The target is a DNA-binding response regulator from Streptomyces.

Target sequence: MLGPTSECIRAQTCCLSRWQRRYRENYLERISRLQHAGAMADLSQRDYERMLDIAVAVLESRTPESMWHLVGQEILEVLHATTTIFVDLRWRERTGHTEGWAPEWVGRTPLAELVVRRMEQQHPLFRYTASGQRRPATVDEVCDRVNWLRSDCFHEAYEIYGTTRQMALPLPATGDVIRGFIMGRPGRNFTGRETSLAARLQPLLRSVDIHVREMRRLAGADEGHGEPTDPATKARELGITPRELTVLNLLAQGLTAAAIARRLGISVRTVHAHLNGLYRKLETHDRLSTVLLAEDLGLTLPPAKGAHPRSP

The starting design is a 64-residue minibinder: MIYHVTISKYKKLPDGSLKPIAADFFNIDVDNEAELERKADELREFYESVLDPEKYDFEIEFKR

Predicted starting complex, target first:
């Protein structure tokens, strides 16, 4: 906030001062010009068509658990990156979730250990991403190049992934949350064109995130999500048995009741009994809402379909 | 005593090796070693119930 007066916004803010209104309008114009300049700079018609196809696929999806796997591989291709991680981390509590995409030849490296080390090392792009709604940025834009090259963050990324350049694509978050994508590549830095393209992608990804959260809210999946707790405690508090968890997870993987019955060596009738118990305990009415709520509560695997990227 | 818990999740590949795909991070507060052991058993049982053993594996790590 640069103005000296209190803010007065929207319909309930009809008393917005002439100065504040002029500033807000100028800011919106500046953002529009930056987006237009990015589009004019080097986006091909094919790039726009790809972005549109992603948006349509997301808007037509009925299975929100697959949203990040729909876009993770596209992010690598569009931005010419070889690795990326998605992070949703509460920095102070050291809690959260991460997913990774890397070339197949890298496969032995523990993803979790690297994320923990990045938090401990105060990785420059982790700090940058934690600052909320910010434009995409390369590590070279937020950290001195010489200091970066001497850092453990650089050397470990180089040793493990062969990457020498990194870029962050932040997503909206509240509090001390680090939410977004951190990607890497070997060789040359990300160009101004690639940074501008990432800036054009950012509103799309923000809209995906909002859409997924709204679909989950409408399906009843938002209920009871306060402070993060361990998933075993959460299952116990809901009265969900280990057998019901097994059935739930096979259901979330797309197995039919008959396939679940064969897999577990029990009757289809017994599977339906477990499902009815789950519906009652989760206060849901059908398979889709049950799976969505379970994923939101951390009772299932993360979306695994395409979430483990192959070597490019 | 507060422990930082990491759940590392792996996909089993056809060649028998493990590919890391995701991780969860959370904290627990336990009063003694016996309580830690009970919590560890509870977490192991949970993830054994959640993860298809034909496709996935996991590890649990506790750190002060």
């Amino acid at each position: 906030m640069l103005g000296p007066t209190s803010e007065c916004i929207r319909a309930q803010t009809c008393c917005l001062s002439r100065w504040q209104r002029r500033y807000r309008e100028n800011y919106l114009e500046r953002i529009s010009r930056l987006q237009h300049a990015g589009a004019m700079a080097d986006l091909s018609q094919r790039d726009y068509e790809r972005m549109l196809d992603i948006a349509v696929a997301v808007l037509e999806s009925r299975t929100p658990e697959s949203m990040w796997h729909l876009v993770g591989q596209e992010i690598l291709e569009v931005l010419h990156a070889t690795t990326t991680i998605f992070v949703d981390l509460r920095w102070r509590e050291r809690t959260g979730h991460t997913e990774g995409w890397a070339p197949e030849w890298v496969g032995r490296t523990p993803l979790a250990e690297l994320v923990v080390r990045r938090m401990e090392q105060q990785h420059p792009l982790f700090r940058y991403t934690a600052s909320g709604q910010r434009r995409p940025a390369t590590v070279d834009e937020v950290c001195d190049r010489v200091n970066w090259l001497r850092s453990d963050c650089f050397h470990e990324a180089y040793e493990i992934y062969g990457t020498t350049r990194q870029m962050a694509l932040p997503l909206p978050a509240t509090g001390d949350v680090i939410r977004g994508f951190i990607m890497g590549r070997p060789g040359r830095n990300f160009t101004g064109r690639e940074t501008s393209l990432a800036a054009r992608l950012q509103p799309l990804l923000r809209s995906v995130d909002i859409h997924v959260r709204e679909m989950r809210r409408l399906a009843g999946a938002d209920e009871g999500h306060g402070e993060p707790t361990d998933p075993a405690t959460k299952a116990r508090e809901l009265g969900i048995t280990p057998r019901e968890l097994t059935v739930l997870n096979l259901l979330a993987q797309g197995l039919t009741a008959a396939a679940i019955a064969r897999r577990l060596g029990i009757s289809v009738r017994t599977v339906h009994a477990h499902l009815n118990g789950l519906y009652r305990k989760l206060e849901t009415h059908d398979r889709l809402s049950t799976v969505l709520l379970a994923e939101d509560l951390g009772l299932t695997l993360p979306p695994a379909k395409g979430a483990h990227p192959r070597s490019p | 005593m507060i422990y930082h818990v990491t759940i590392s999740k792996y996909k089993k590949l056809p060649d028998g090796s493990l590919k890391p795909i995701a991780a969860d991070f959370f904290n627990i507060d336990v009063d003694n070693e016996a309580e830690l052991e009970r919590k560890a058993d509870e977490l192991r049982e949970f993830y054994e119930s959640v993860l298809d053993p034909e496709k996935y594996d996991f590890e649990i790590e506790f750190k002060r």

The site centers on a target strand running from Arg94 to Gly100, with the following loop and a helix bearing Leu111, Ala112 and Val115. The binder's second strand pairs with that strand through backbone hydrogen bonds. Every structure and outcome here is computed, not measured. Each round swaps binder residues in the baseline, the best design so far.

## Round 1: L18I

Binder Leu18, on the second strand, only grazes target Gly107. What does L18I do?

The variant is expected to bind about as well as the baseline, which stays. Ile18 packs on target Arg108, which also gains a salt bridge to binder Glu59, while binder Pro20 loses target Gly107. These changes may roughly cancel.

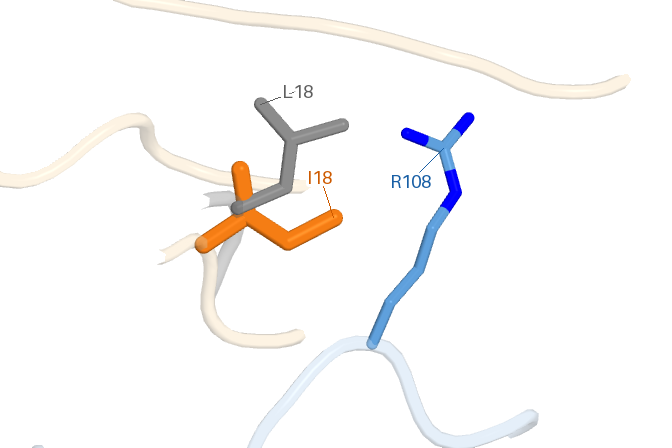
L18I beside target Arg108, with the old side chain gray, the new one orange and target residues blue. Dashes in these pictures mark polar contacts in a single prediction; the text follows the consensus of the predictions, so the two can differ.

## Round 2: S8W/V50I

Binder Ser8, on the first strand, brushes target Ala112, and Val50, in the binder's helix, packs on target Asn249 and Leu301. How does S8W/V50I fare?

It is expected to be a weaker binder and is dropped. No reliable pose emerges. Both swaps add bulk, so crowding is plausible, but neither can be singled out.

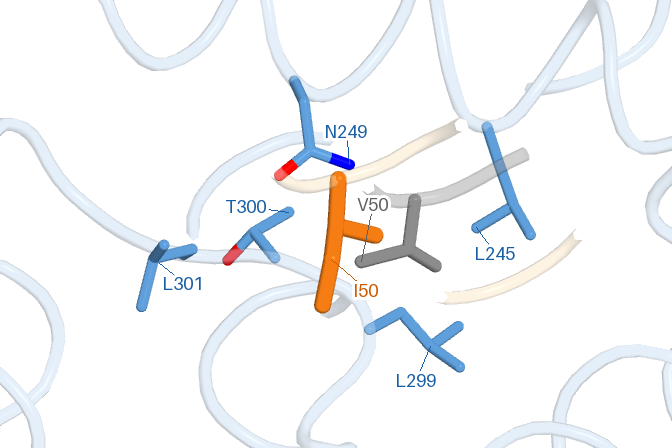
V50I with target Leu245, Asn249 and Leu301.

## Round 3: D24L

On the pairing strand, binder Asp24 hydrogen-bonds to target His97. What follows from D24L?

A far weaker binder is expected, and its placement is uncertain. Leucine is similar in size to aspartate but has no side-chain hydrogen-bonding group, so losing the bond to His97 is the likely cost.

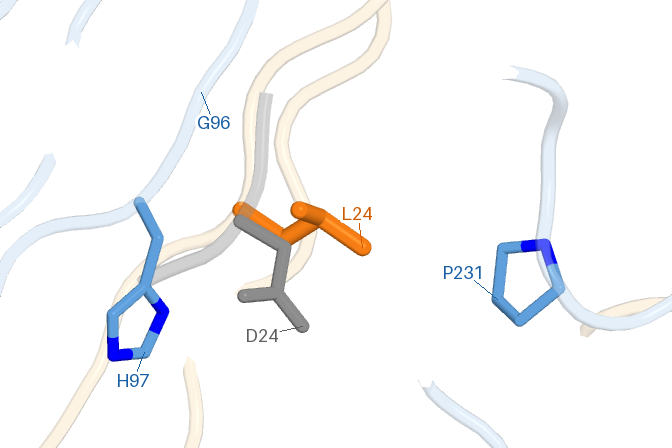
D24L laid onto the earlier pose, near target Gly96 and His97.

## Round 4: K19L

Binder Lys19, early in the second strand, rests on target Gly107. What is the effect of K19L?

This variant is expected to be a stronger binder and becomes the baseline. The pose shifts, and both Leu19 and binder Leu13 pack on target Glu104. Binder Pro20 and Phe25 lose target Gly107 and Val116, respectively. Leucine may suit the carbon stretch of Glu104, and removing a positive charge near target Arg108 could also help.

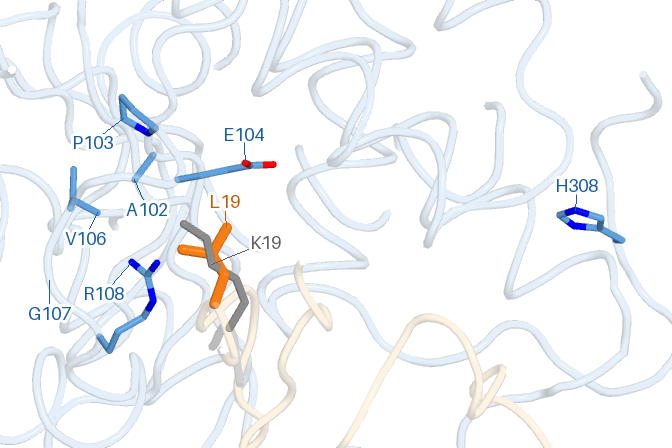
K19L with target Pro103, Glu104, Gly107 and Arg108.

## Round 5: F25E

Binder Phe25 packs on target Leu89, Thr95, Gly96, Thr98, Ala112 and Val115, and its backbone bonds to Gly96. How does F25E compare?

It is expected to be a much weaker binder, with no dependable pose. Glutamate probably fills this largely nonpolar pocket poorly, and burying its charge would be costly.

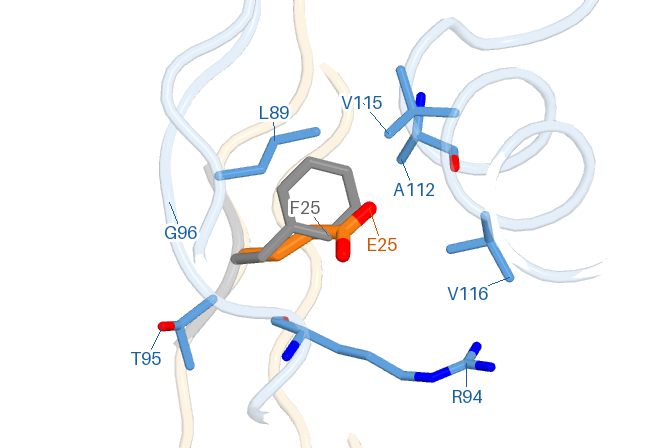
F25E laid onto the earlier pose, among target Leu89, Gly96, Ala112 and Val115.

## Round 6: L19W

Binder Leu19 lies against Glu104 in the target's loop. What happens with L19W?

The result is expected to be a weaker binder, so leucine stays. Trp19 touches target Pro103 as well as Glu104, and the pose moves. Binder Phe25 regains target Val116, but binder Pro20 leaves target Pro110. The large ring may gain its contact at the expense of the neighboring fit.

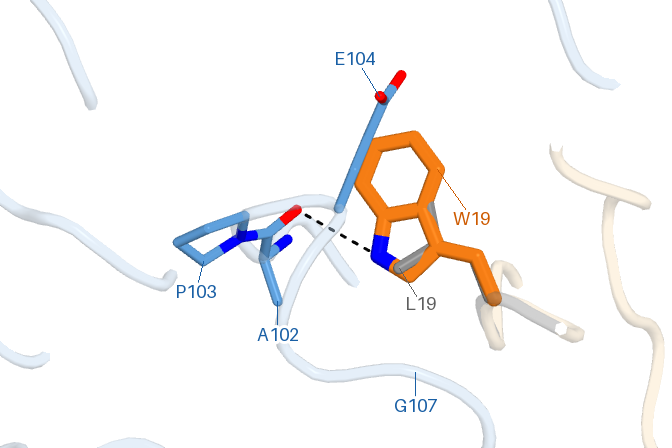
L19W with target Pro103 and Glu104, the old binder laid onto the new pose.

## Round 7: L13F/D24S

Binder Leu13, on the first strand, packs on target Glu104, while binder Asp24 bonds to target His97. Where does L13F/D24S lead?

The pair is expected to make a far weaker binder, and no trustworthy pose is found. Serine may be too short to reach His97, which would fit round 3, although Phe13 could also be responsible.

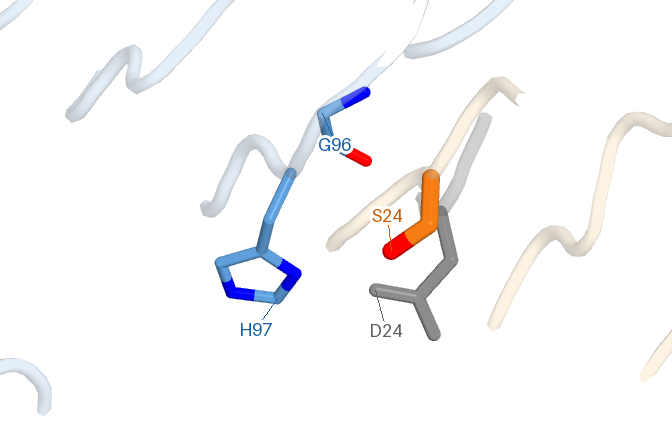
D24S laid onto the earlier pose, beside target Gly96 and His97.

## Round 8: L19E/A23S

Binder Leu19 touches target Glu104. Binder Ala23 packs on target Ala112 and bonds through its backbone to target His97 and Thr98. What comes of L19E/A23S?

A much weaker binder is expected, without a settled pose. Glu19 could repel Glu104, and Ser23 puts a hydroxyl into a snug, mostly nonpolar spot. Their separate effects are unknown.

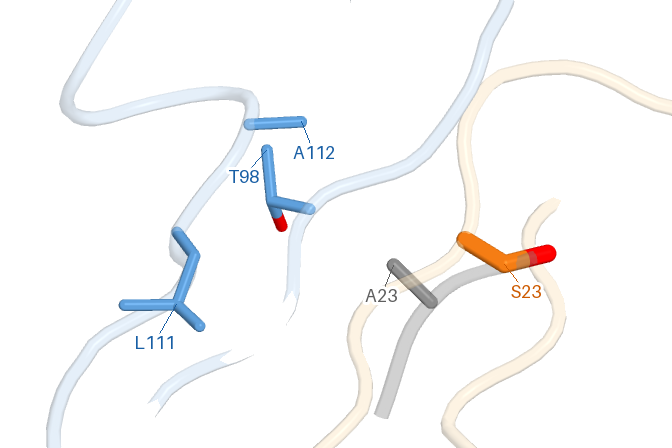
A23S with target Thr98, Leu111 and Ala112.

## Round 9: A22F

Binder Ala22, within the paired stretch, packs on target Glu99. What does A22F change?

The design is expected to be a far weaker binder. Its pose is unresolved, so contacts offer no explanation, though the ring might crowd the strand pairing.

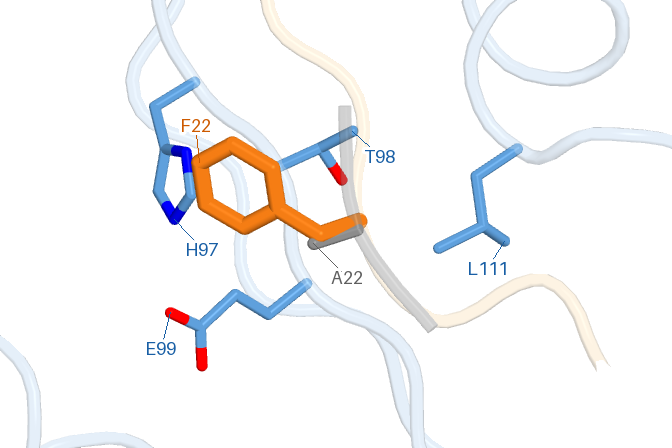
A22F laid onto the earlier pose, near target His97, Thr98 and Glu99.

## Round 10: A23I

Binder Ala23 points its methyl group at target Ala112 while its backbone holds target His97 and Thr98. How does A23I do alone?

It is expected to be a much weaker binder. Ile23 keeps those backbone bonds but packs on target Leu111 instead, and the pose shifts. Binder Ile21 loses its backbone bond to target Gly100, and binder Leu13 and Pro20 lose loop contacts, although binder Phe25 reaches target Val116. The extra bulk seems to pry the pairing partly open.

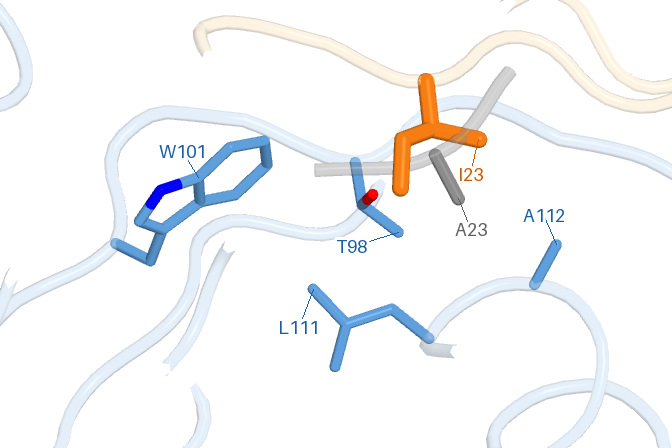
A23I with target Thr98, Trp101, Leu111 and Ala112.

## Round 11: F26Q

In the baseline, binder Phe26 on the second strand only skims target Thr95. What is the outcome of F26Q?

A stronger binder is expected, and the swap is carried forward. The pose shifts, yet Gln26 merely brushes target Arg94 and Thr95, so contacts do not explain the gain. A polar side chain may simply suit a position with so little to pack against.

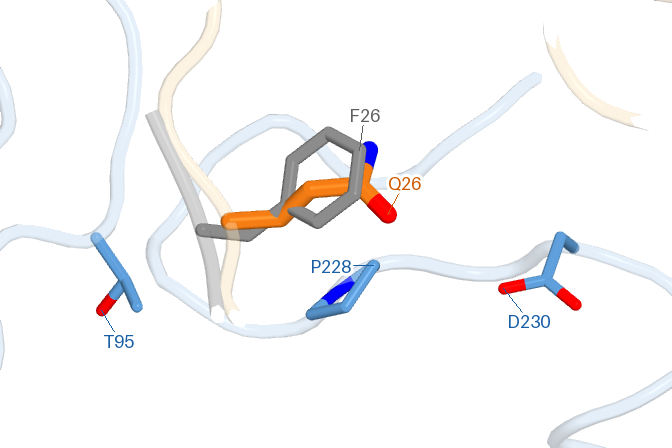
F26Q with target Thr95, Pro228 and Asp230, the old binder laid onto the new pose.

## Round 12: A23E

Binder Ala23 now packs on both Leu111 and Ala112 of the target, with its backbone bonds intact. What does A23E bring?

This design is expected to be a far weaker binder. Glu23 packs on target Pro110, Leu111 and Ala112 and hydrogen-bonds to the backbone of the latter two, but loses target His97. As the pose moves, binder Phe25 gains target Arg94, while binder Thr6, Leu13 and Leu18 lose target Ala112, Glu104 and Arg108, respectively. As with isoleucine, a larger side chain apparently displaces the binder.

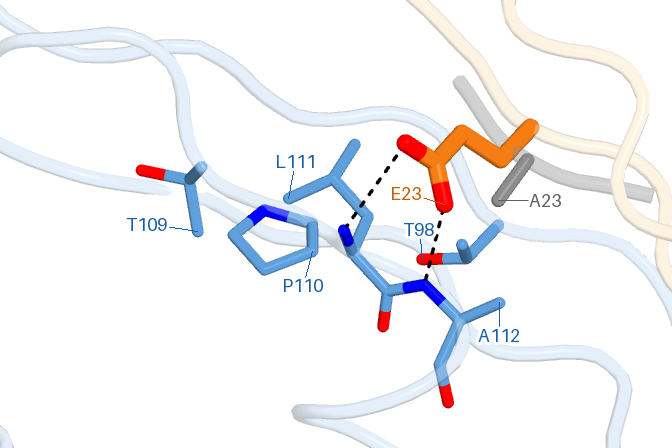
A23E with target Thr98, Pro110, Leu111 and Ala112.

## Round 13: F25S

Binder Phe25 still occupies the pocket between the target's strand and helix, touching Leu89, Ala112 and Val115 among others. How does F25S turn out?

It is expected to be a much weaker binder, with no clear pose. Serine is uncharged, so together with round 5 this suggests that the pocket needs nonpolar bulk.

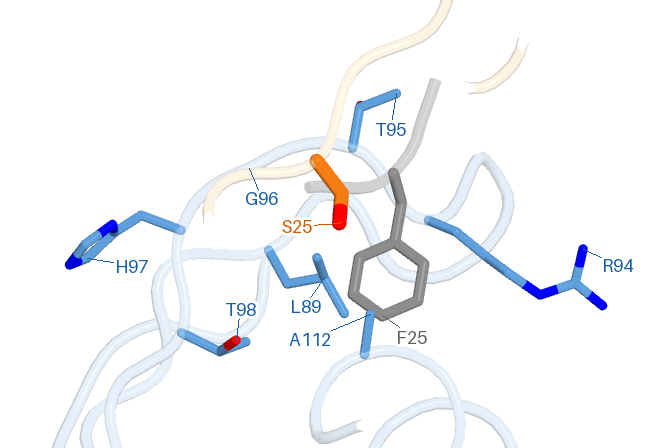
F25S with target Leu89, Gly96, Thr98 and Ala112.

## Round 14: S8N/F46R

Binder Ser8 lightly touches target Pro110 and Ala112, and Phe46, in the binder's helix, has no consistent target contact in the baseline. What does S8N/F46R do?

The pair is expected to give a stronger binder and is kept. Asn8 packs on target Pro110 and hydrogen-bonds to the backbone of target Leu111 and Ala112, while Arg46 makes no lasting contact. Asparagine may cap the start of the target's helix, which tryptophan could not do in the same way. Arginine may also contribute, since neither swap is tested alone.

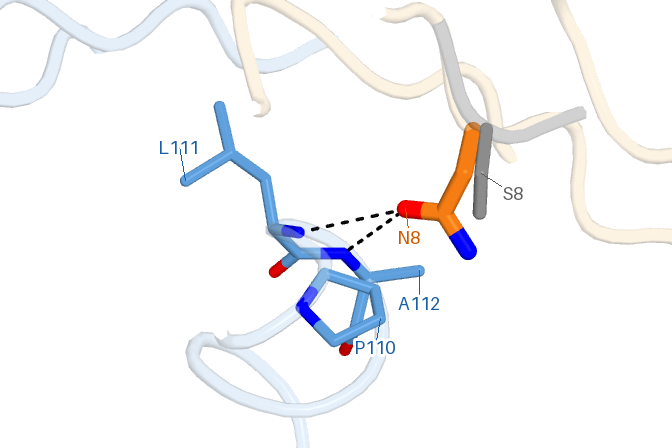
S8N with target Pro110, Leu111 and Ala112, the old binder laid onto the new pose.

## What the target wants

The best design carries S8N/K19L/F26Q/F46R. It has a confidently modelled interface and is expected to be a far stronger binder than the start.

Final sequence: MIYHVTINKYKKLPDGSLLPIAADFQNIDVDNEAELERKADELRERYESVLDPEKYDFEIEFKR

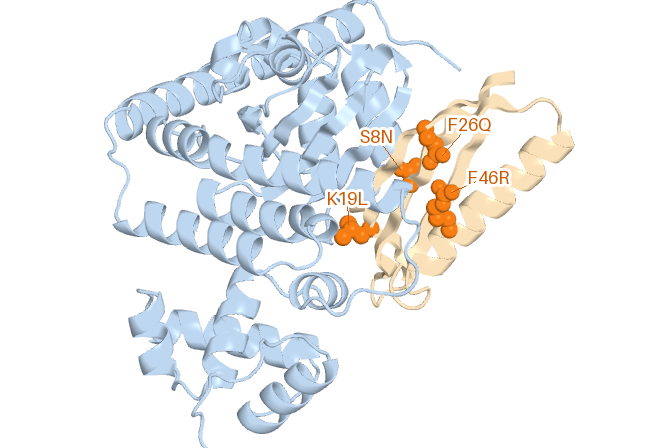
The final complex, with the target pale blue, the binder pale orange and the changed side chains as orange spheres.

The predictions favor a binder strand that pairs with target Gly96, Thr98 and Gly100. Along it, they favor small alanines at binder positions 22 and 23, aspartate at 24 to bond with target His97, and phenylalanine at 25 to fill the nonpolar pocket.

Around that core, they prefer leucine at binder position 19 against target Glu104, and polar glutamine at 26. Asparagine at 8, bonding to the start of the target's helix, is favored in combination with arginine at 46. The changes to avoid are added bulk at 22 or 23, tryptophan at 19, loss of the hydrogen bond at 24, and small polar or acidic residues at 25.